Designing a minibinder against a Vibrio Knr4/Smi1-like protein

The starting design is a 94-residue minibinder that lays its second and third helices, and the loop between them, against a Knr4/Smi1-like domain-containing protein from Vibrio.

Target sequence: MISSLSRLYQLNQGVSTKVLRNSVNELPFPLHPSYIELLLISNGLYSEDSLALLEIEVLKSRNDDYEVQIYLPNYVMIGDNGGGVALLMKEGDECLYEVDMGVMDEESMHKSADNLHQFLIELKGKTLDFRE

Starting binder sequence: SRKERVRERLRELVEAVDADDGVDPRLKKRIGLFAESVEGMLRQRRTRRQFRRRVEEVLEALDILEERHRAQSRNPEVEERFERAREALEELLG

This is the structural model for those sequences.
Amino acid sequence: MISSLSRLYQLNQGVSTKVLRNSVNELPFPLHPSYIELLLISNGLYSEDSLALLEIEVLKSRNDDYEVQIYLPNYVMIGDNGGGVALLMKEGDECLYEVDMGVMDEESMHKSADNLHQFLIELKGKTLDFRE
Amino acid sequence: SRKERVRERLRELVEAVDADDGVDPRLKKRIGLFAESVEGMLRQRRTRRQFRRRVEEVLEALDILEERHRAQSRNPEVEERFERAREALEELLG
């Protein structure tokens, strides 16, 4: 997992289990277990000009800034593609979703991937607008 | 340029919505964030096909925001600014 990710992305140090538990307990929304596993591996990650996944320290403020839970109450924005497309996960669902960051409307949302592994490794972090 | 015209029309839309007392502050913020989203699109490098696909998604987003505005306020100036923004975005499709 880490070696595959490091070939595709700029990684950060993973969040320790203790820090992550405390951070998750302070969030006003639950995180999907697969996203928690990713945070243990890398606290956010970047691909030049195509993907930025959020660090745990800014997760709440970025969701608040975009009012995500107001328009999409069961979703958490975990990053964006640098071009106005948000990446989200829904409570109880391992799928990845995407929506225009300006709109945050479920009816205009599209499924991006079956899970984070598919999105990051198989799809190389590309949102639908960059795929064939 | 077509991209600069889009920037201009979105700035004008944001200004008109901000001046509309019938629109709640939350929707005013959404319109501003939409303009930021479009700016992100305009700066990214894409193939022509990828760019057109994204522009079509942005046009759908604009339709949603226009309907939200219409539900709150009947303001001909803002309605005209939505139409001008749509026309500028459609010009990107060629």

The binder presents an arginine-rich face to an acidic surface. On helix 2, R26 and R30 form salt bridges with target E67. The loop lies against target F130. On helix 3, R54 pairs with target D100 and R68 with target D105, while A61, I64 and L65 gather around target V103. All structures and binding effects here are computed rather than measured, so they may be mistaken.

1. Problem: Classify the E57Q mutant as affinity-enhancing, affinity-reducing or neutral. Solution: It is predicted to be affinity-enhancing. On helix 3, the glutamate only grazes target D129. Glutamine brushes target V85 and D129, and binder R54 gains a hydrogen bond to the backbone of target G83. Removing a negative charge beside an aspartate probably eases repulsion. E57Q is carried forward.

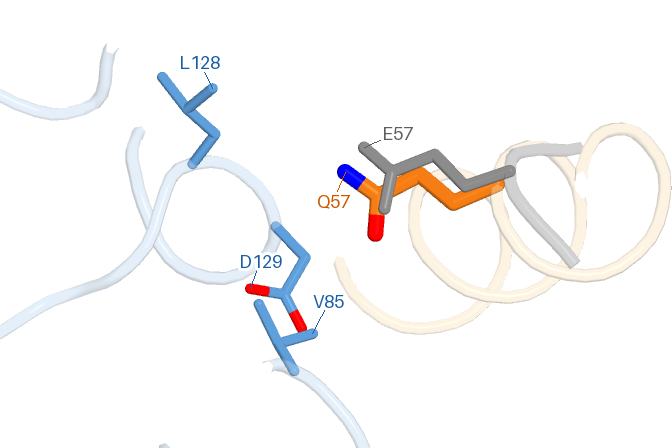
E57Q beside target V85, L128 and D129, with the old side chain gray, the new one orange and target residues blue. In every panel, a dashed line is a polar contact in that particular model; only those that persist from model to model count as bonds in the text.

2. Problem: How does L65W affect the thermodynamic favourability of binding? Solution: Computed favourability falls far below that of the best design so far. The leucine on helix 3 rests against target V103, whereas tryptophan only skims target G102. Binder A61 loses its contacts with target D100 and V103, and binder S37 its bond to target G84, suggesting that the large ring unseats the binder. L65 stays.

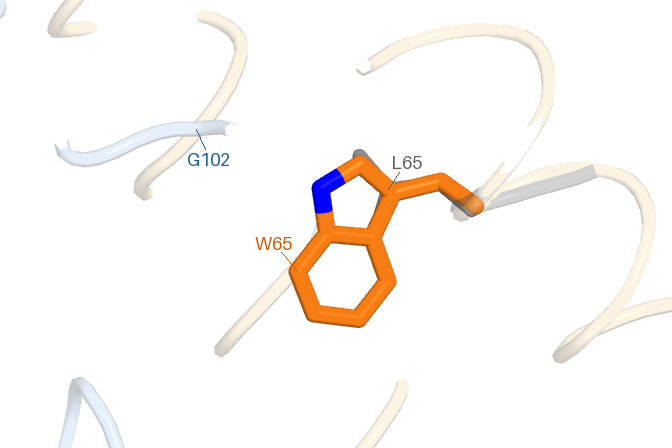
L65W near target G102, with the old binder laid onto the new pose.

3. Problem: Does A61H make the binder stickier to the target? Solution: No, it is predicted to be less sticky. Histidine keeps this helix 3 position against target D100 and V103 and adds a hydrogen bond to D100. However, binder R54 gives up contacts with target G84 and V85 while gaining a salt bridge to target D129. The added bulk seems to displace the arginine. A61 stays.

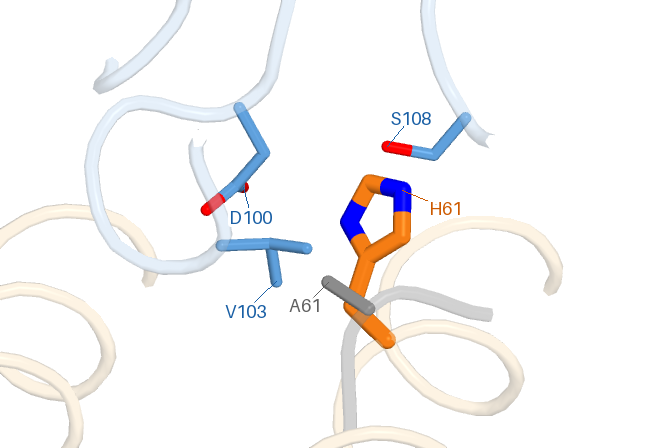
A61H with target D100, V103 and S108.

4. Problem: Is M41T+Q50I+R54S affinity-enhancing, affinity-reducing or neutral? Solution: It is predicted to be strongly affinity-reducing. No reliable bound arrangement emerges, so the new contacts are unknown. Beforehand, binder M41 grazes target G83, binder Q50 bonds to the backbone of target F130, and binder R54 engages target G83, G84 and D100. Losing those polar groups from helix 3 is a plausible cause, but the mutations cannot be judged separately here. None is kept.

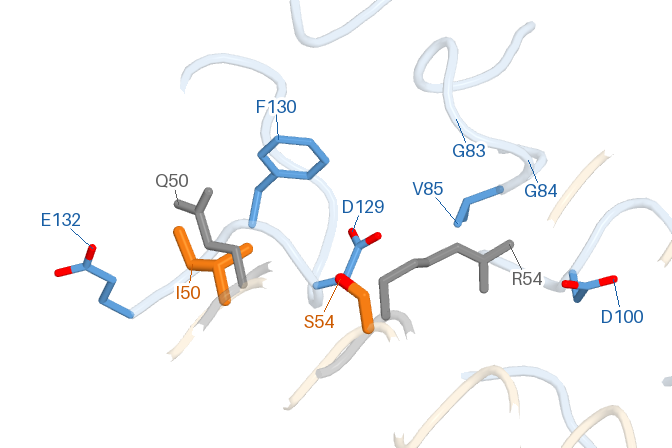
R54S and Q50I with target G83, G84, D100, D129 and F130.

5. Problem: What does R46Q do to the favourability of binding? Solution: It is essentially unaffected in the prediction. This loop residue trades a salt bridge with target D129 for a hydrogen bond and still leans on target F130, so a positive charge seems dispensable here. The best design so far is unchanged.

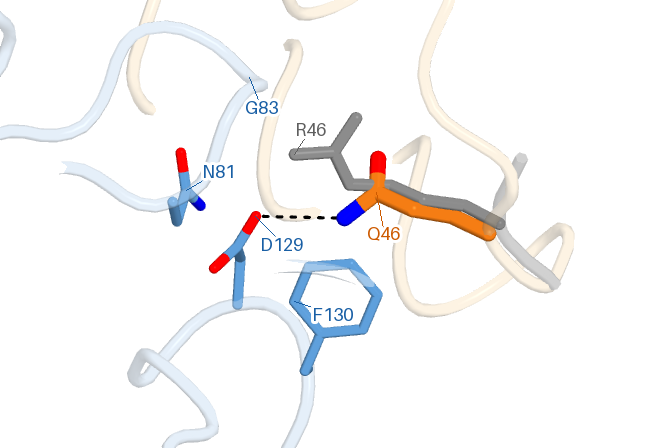
R46Q with target N81, G83, D129 and F130.

6. Problem: Is the binder stickier with K29F? Solution: No, it is expected to be less sticky. The lysine on helix 2 donates a hydrogen bond to the backbone of target D65 and lies along target E67. Phenylalanine touches both residues but offers neither a donor nor a positive charge, which probably suits this acidic patch poorly. K29 stays.

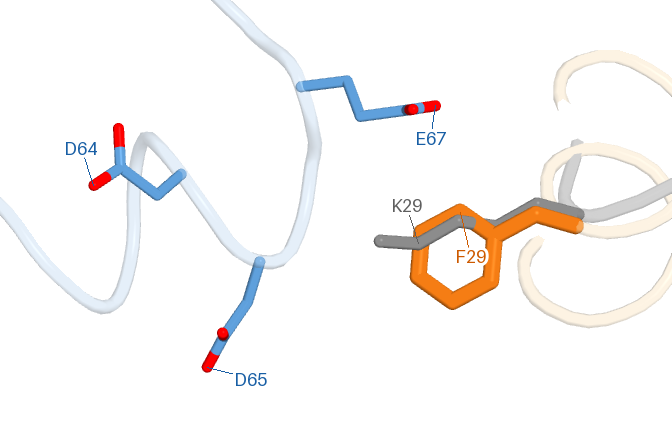
K29F with target D64, D65 and E67.

7. Problem: Classify R53E by its effect on affinity. Solution: It is modelled as strongly affinity-reducing. From helix 3, the arginine hydrogen-bonds to the backbone of target L128 and R131, while glutamate hardly reaches L128. A carboxylate cannot donate to backbone carbonyls, and nearby target D129 may repel it. R53E is dropped.

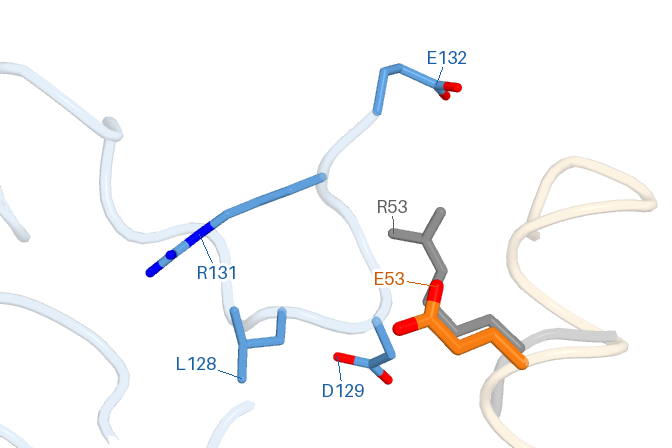
R53E with target L128, D129, R131 and E132.

8. Problem: How does the favourability of binding respond to K29A+L33F+Q44M? Solution: It is predicted to go down sharply. On helix 2, alanine loses the lysine's hold on target D65 and E67, while phenylalanine meets target Y66 as leucine does. In the loop, methionine still covers target G82, G83 and F130 but lacks glutamine's hydrogen bonds to the backbone of target D49 and N81. Binder R30 also loses its salt bridge to target E67. The combined polar losses probably explain the drop, and the set is discarded.

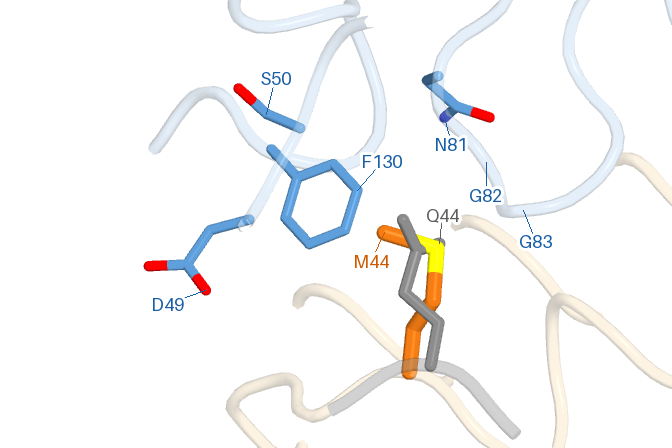
Q44M with target D49, N81, G82, G83 and F130.

9. Problem: Does I64L make the binder stickier? Solution: No, it is predicted to be about equally sticky. Either isomer on helix 3 rests against target V103, consistent with a contact that accepts hydrophobic side chains of similar size. The best design so far keeps I64.

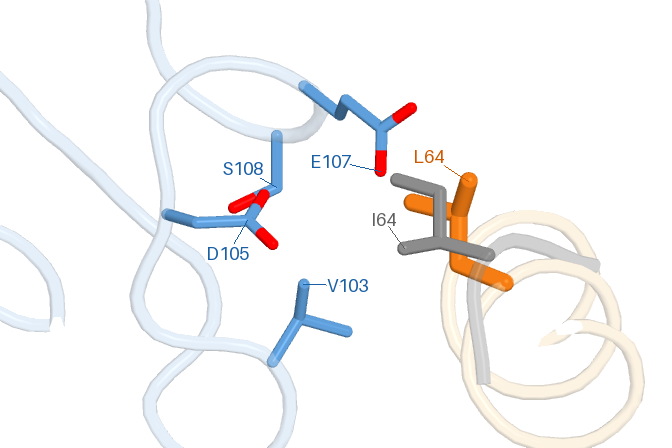
I64L with target V103, D105, E107 and S108.

10. Problem: Does A61W enhance affinity, reduce it or leave it alone? Solution: It reduces predicted affinity. Tryptophan touches target D100 and V103 as alanine does, but binder R54 again lets go of target G84 and V85 and pairs with target D129. Histidine causes the same shift, so alanine probably serves by leaving the arginine room. A61 stays.

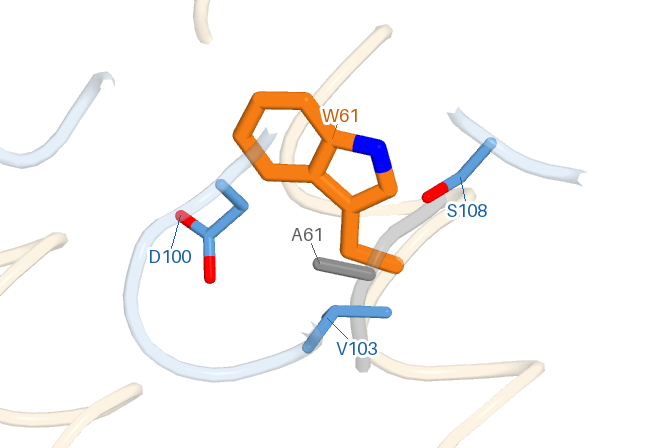
A61W with target D100, V103 and S108.

11. Problem: How is the thermodynamic favourability of binding affected by R26Q+Q44Y+Q50H? Solution: It drops steeply in the prediction. Binder Q26 lacks the arginine's salt bridge to target E67 and only brushes target I70 and Y71. Binder H50 stays against target F130 but loses the bond to its backbone. Binder Y44 keeps the glutamine's backbone bonds and adds another to target S50. The losses may outweigh that gain, though no mutation is isolated. None is kept.

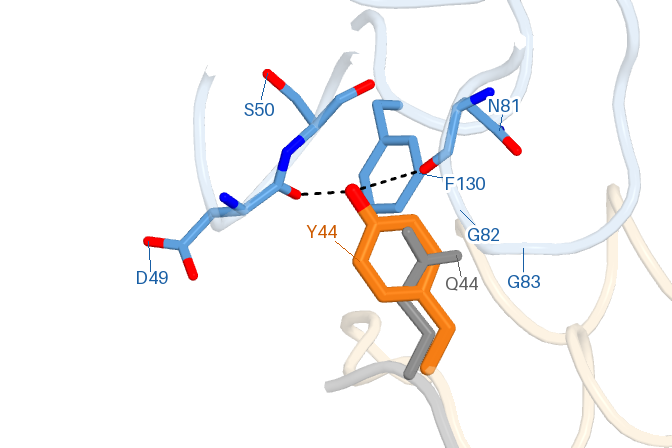
Q44Y with target D49, S50, N81 and F130.

12. Problem: Does R54Q give a stickier binder? Solution: No, the modelled binder is far less sticky. Arginine bonds to the backbone of target G83 and G84, lies against target V85 and D129, and forms a salt bridge with target D100. Glutamine retains only the D129 contact. This single mutation points to R54 as an anchor, probably through both reach and charge, and R54 stays.

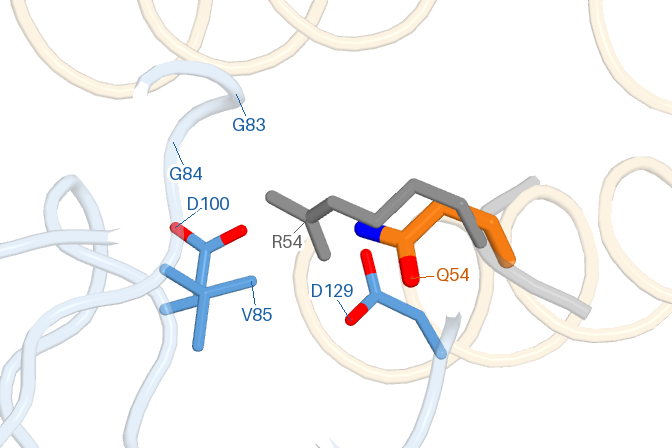
R54Q with target G83, G84, V85, D100 and D129.

13. Problem: Classify I31L+R46Y+R53K as affinity-enhancing, affinity-reducing or neutral. Solution: It is computed to be affinity-enhancing. In the loop, binder Y46 replaces the salt bridge to target D129 with a hydrogen bond and lies against both D129 and target F130. Binder K53 keeps a positive charge and the backbone bond to target L128, though not that to target R131. Binder position 31 has no lasting target contact either way, and the backbone of binder M41 gains a bond to that of target G83. The tyrosine's packing may help, but credit belongs to the set, and all three are carried forward.

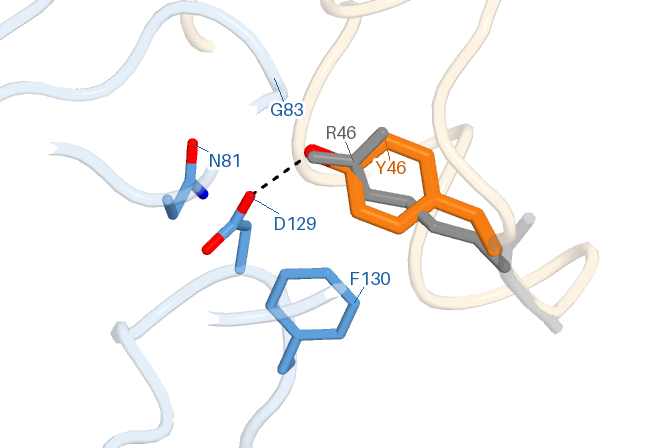
R46Y with target N81, G83, D129 and F130.

14. Problem: What happens to the favourability of binding with S37R? Solution: It is predicted to go down. The serine on helix 2 hydrogen-bonds to target D100 and the backbone of target G84. Arginine exchanges these bonds for a salt bridge to target D80 and contacts with target Y66, G84 and M101. Binder R30, M41 and Q44 all lose interactions, suggesting that the long side chain disturbs the fit. S37 stays.

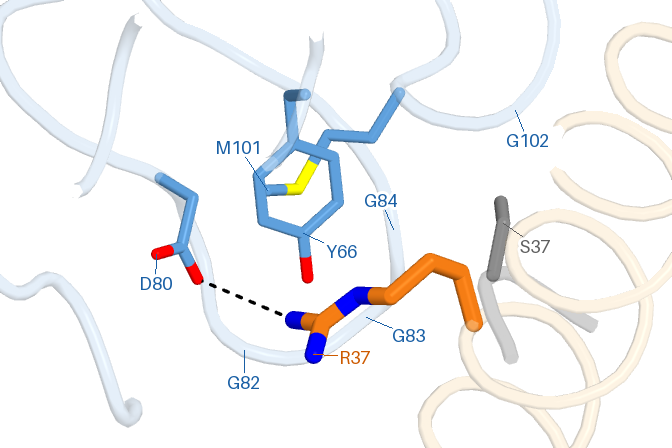
S37R with target Y66, D80, G84 and M101.

15. Problem: Does Q57E make the binder stickier? Solution: No, it is expected to be less sticky. Restoring the original glutamate removes the light contacts with target V85 and D129. Binder K53 also loses its bond to target L128, and binder R54 its contact with target D129. This agrees with the first mutant and supports the idea of charge repulsion. Q57 stays.

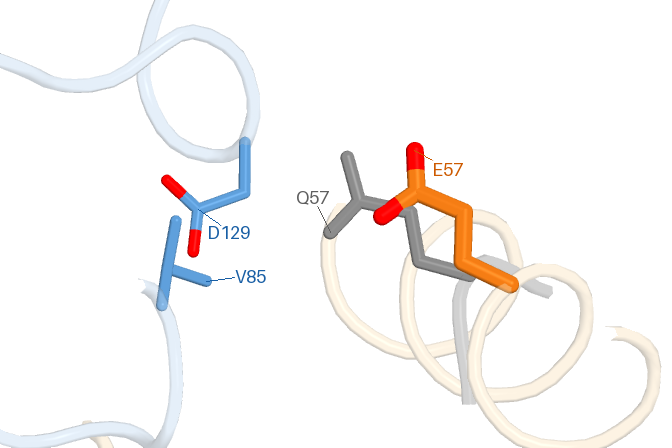
Q57E with target V85 and D129.

16. Problem: Is R26I affinity-enhancing, affinity-reducing or neutral? Solution: It is predicted to be affinity-reducing. Isoleucine on helix 2 preserves the contacts with target I70 and Y71 but cannot form the salt bridge to target E67. Binder Q44, Q50 and R54 also lose bonds to the target backbone. Hydrophobic contact alone appears insufficient here, and R26 stays.

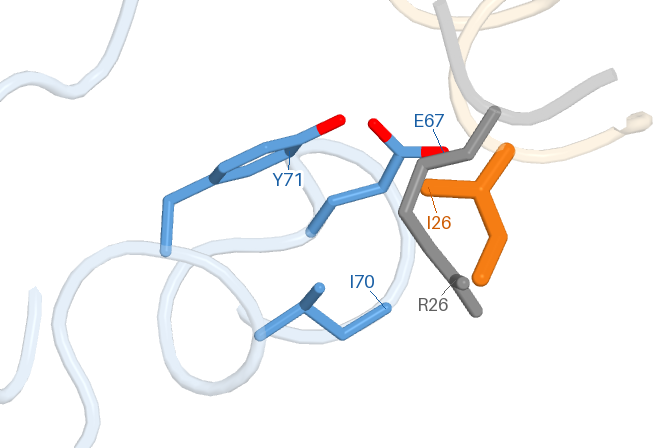
R26I with target E67, I70 and Y71.

17. Problem: How does R49N affect the favourability of binding? Solution: Computed favourability is about the same. In the best design so far, this helix 3 arginine only grazes target E132, and asparagine makes no persistent contact. There seems to be little to lose at this position. The mutation is not adopted.

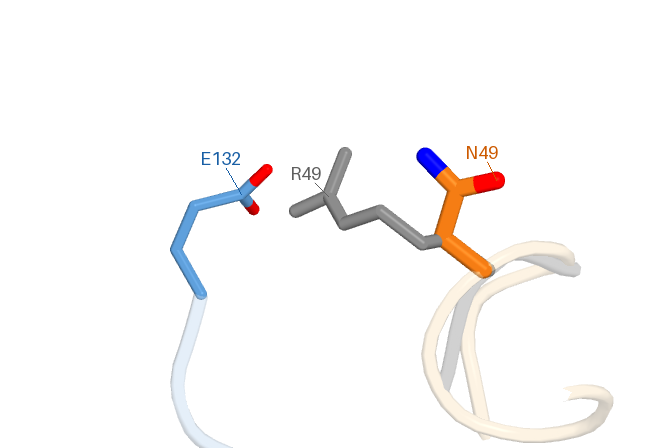
R49N with target E132.

18. Problem: Is the K29L mutant stickier to the target? Solution: No, it is modelled as less sticky. Leucine still lies along target E67 but loses the hydrogen bond to the backbone of target D65. As with phenylalanine, a nonpolar side chain seems a poor substitute for the charged amine. K29 stays.

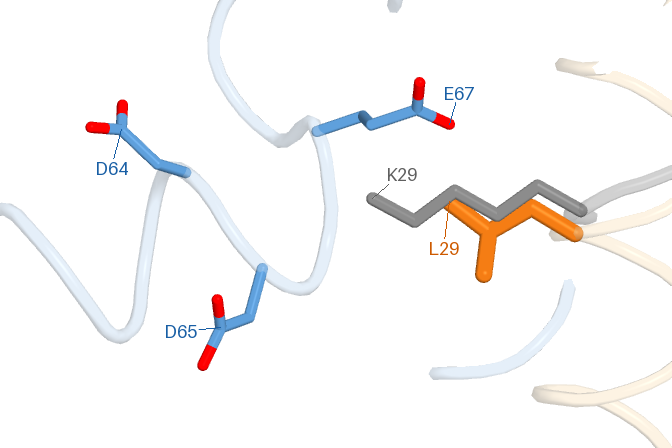
K29L with target D64, D65 and E67.

19. Problem: Classify G40Q by its effect on affinity. Solution: It is predicted to be affinity-enhancing. The glycine on helix 2 scarcely meets target G82 and G83. Glutamine settles against target G83 and G84 and hydrogen-bonds to the G84 backbone. Binder Q44 gains contact with target G83, although binder M41 loses its backbone bond there. The new side chain probably fills unused space, and replacing glycine may also steady the helix. G40Q is carried forward.

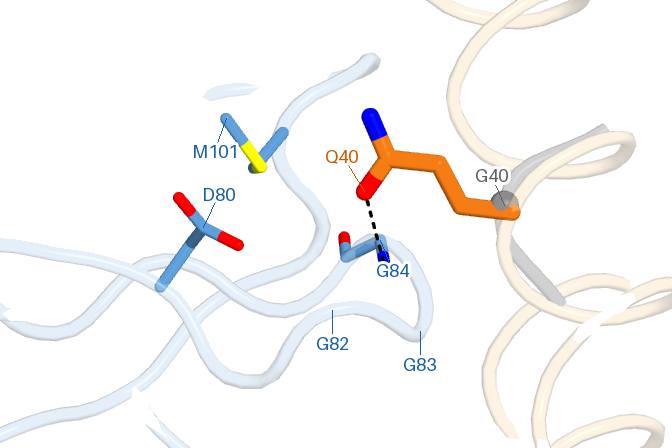
G40Q with target D80, G82, G83, G84 and M101.

The best design overall is I31L+G40Q+R46Y+R53K+E57Q. It is predicted to bind far better than the starting design, and its interface is modelled with confidence.

Final binder sequence: SRKERVRERLRELVEAVDADDGVDPRLKKRLGLFAESVEQMLRQRYTRRQFRKRVEQVLEALDILEERHRAQSRNPEVEERFERAREALEELLG

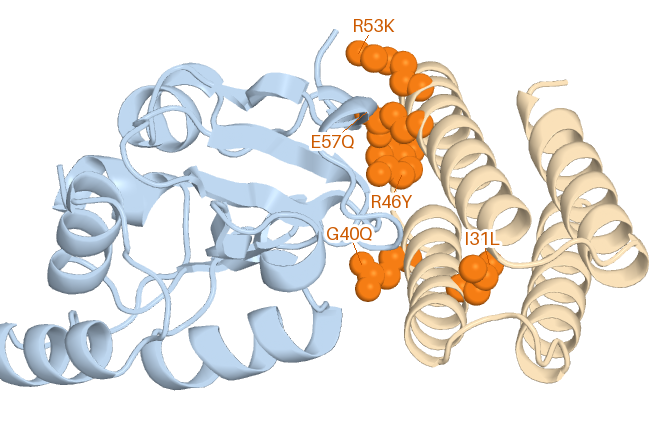
The final complex, with the target pale blue, the binder pale orange and the side chains that differ from the start as orange spheres.

For this target, the predictions favor a binder that meets acidic side chains with positive charge and exposed backbone with hydrogen-bond donors. The clearest anchor is binder R54, which links target D100 to the target's glycine-rich loop at G83 and G84. Binder R26 and K29 suit the patch around target D65 and E67, and binder position 53 favors lysine or arginine near target L128. Binder R30 and R68 also form salt bridges, though neither is tested by mutation. Charge appears optional at binder positions 46 and 49.

Around the glycine-rich loop and target F130, the predictions favor neutral polar side chains on the binder: a small serine at 37 and glutamine at 40 and 57. Binder Q44, Y46 and Q50 fit this pattern, although the evidence for them comes from combined mutations. Around target V103, the favored binder residues are alanine at 61, isoleucine or leucine at 64, and leucine at 65.

The predictions argue against glutamate at binder positions 53 and 57, nonpolar replacements at 26 and 29, a shorter neutral side chain at 54, and added bulk at 37, 61 and 65, where even a new contact can come at the expense of those made by its neighbors.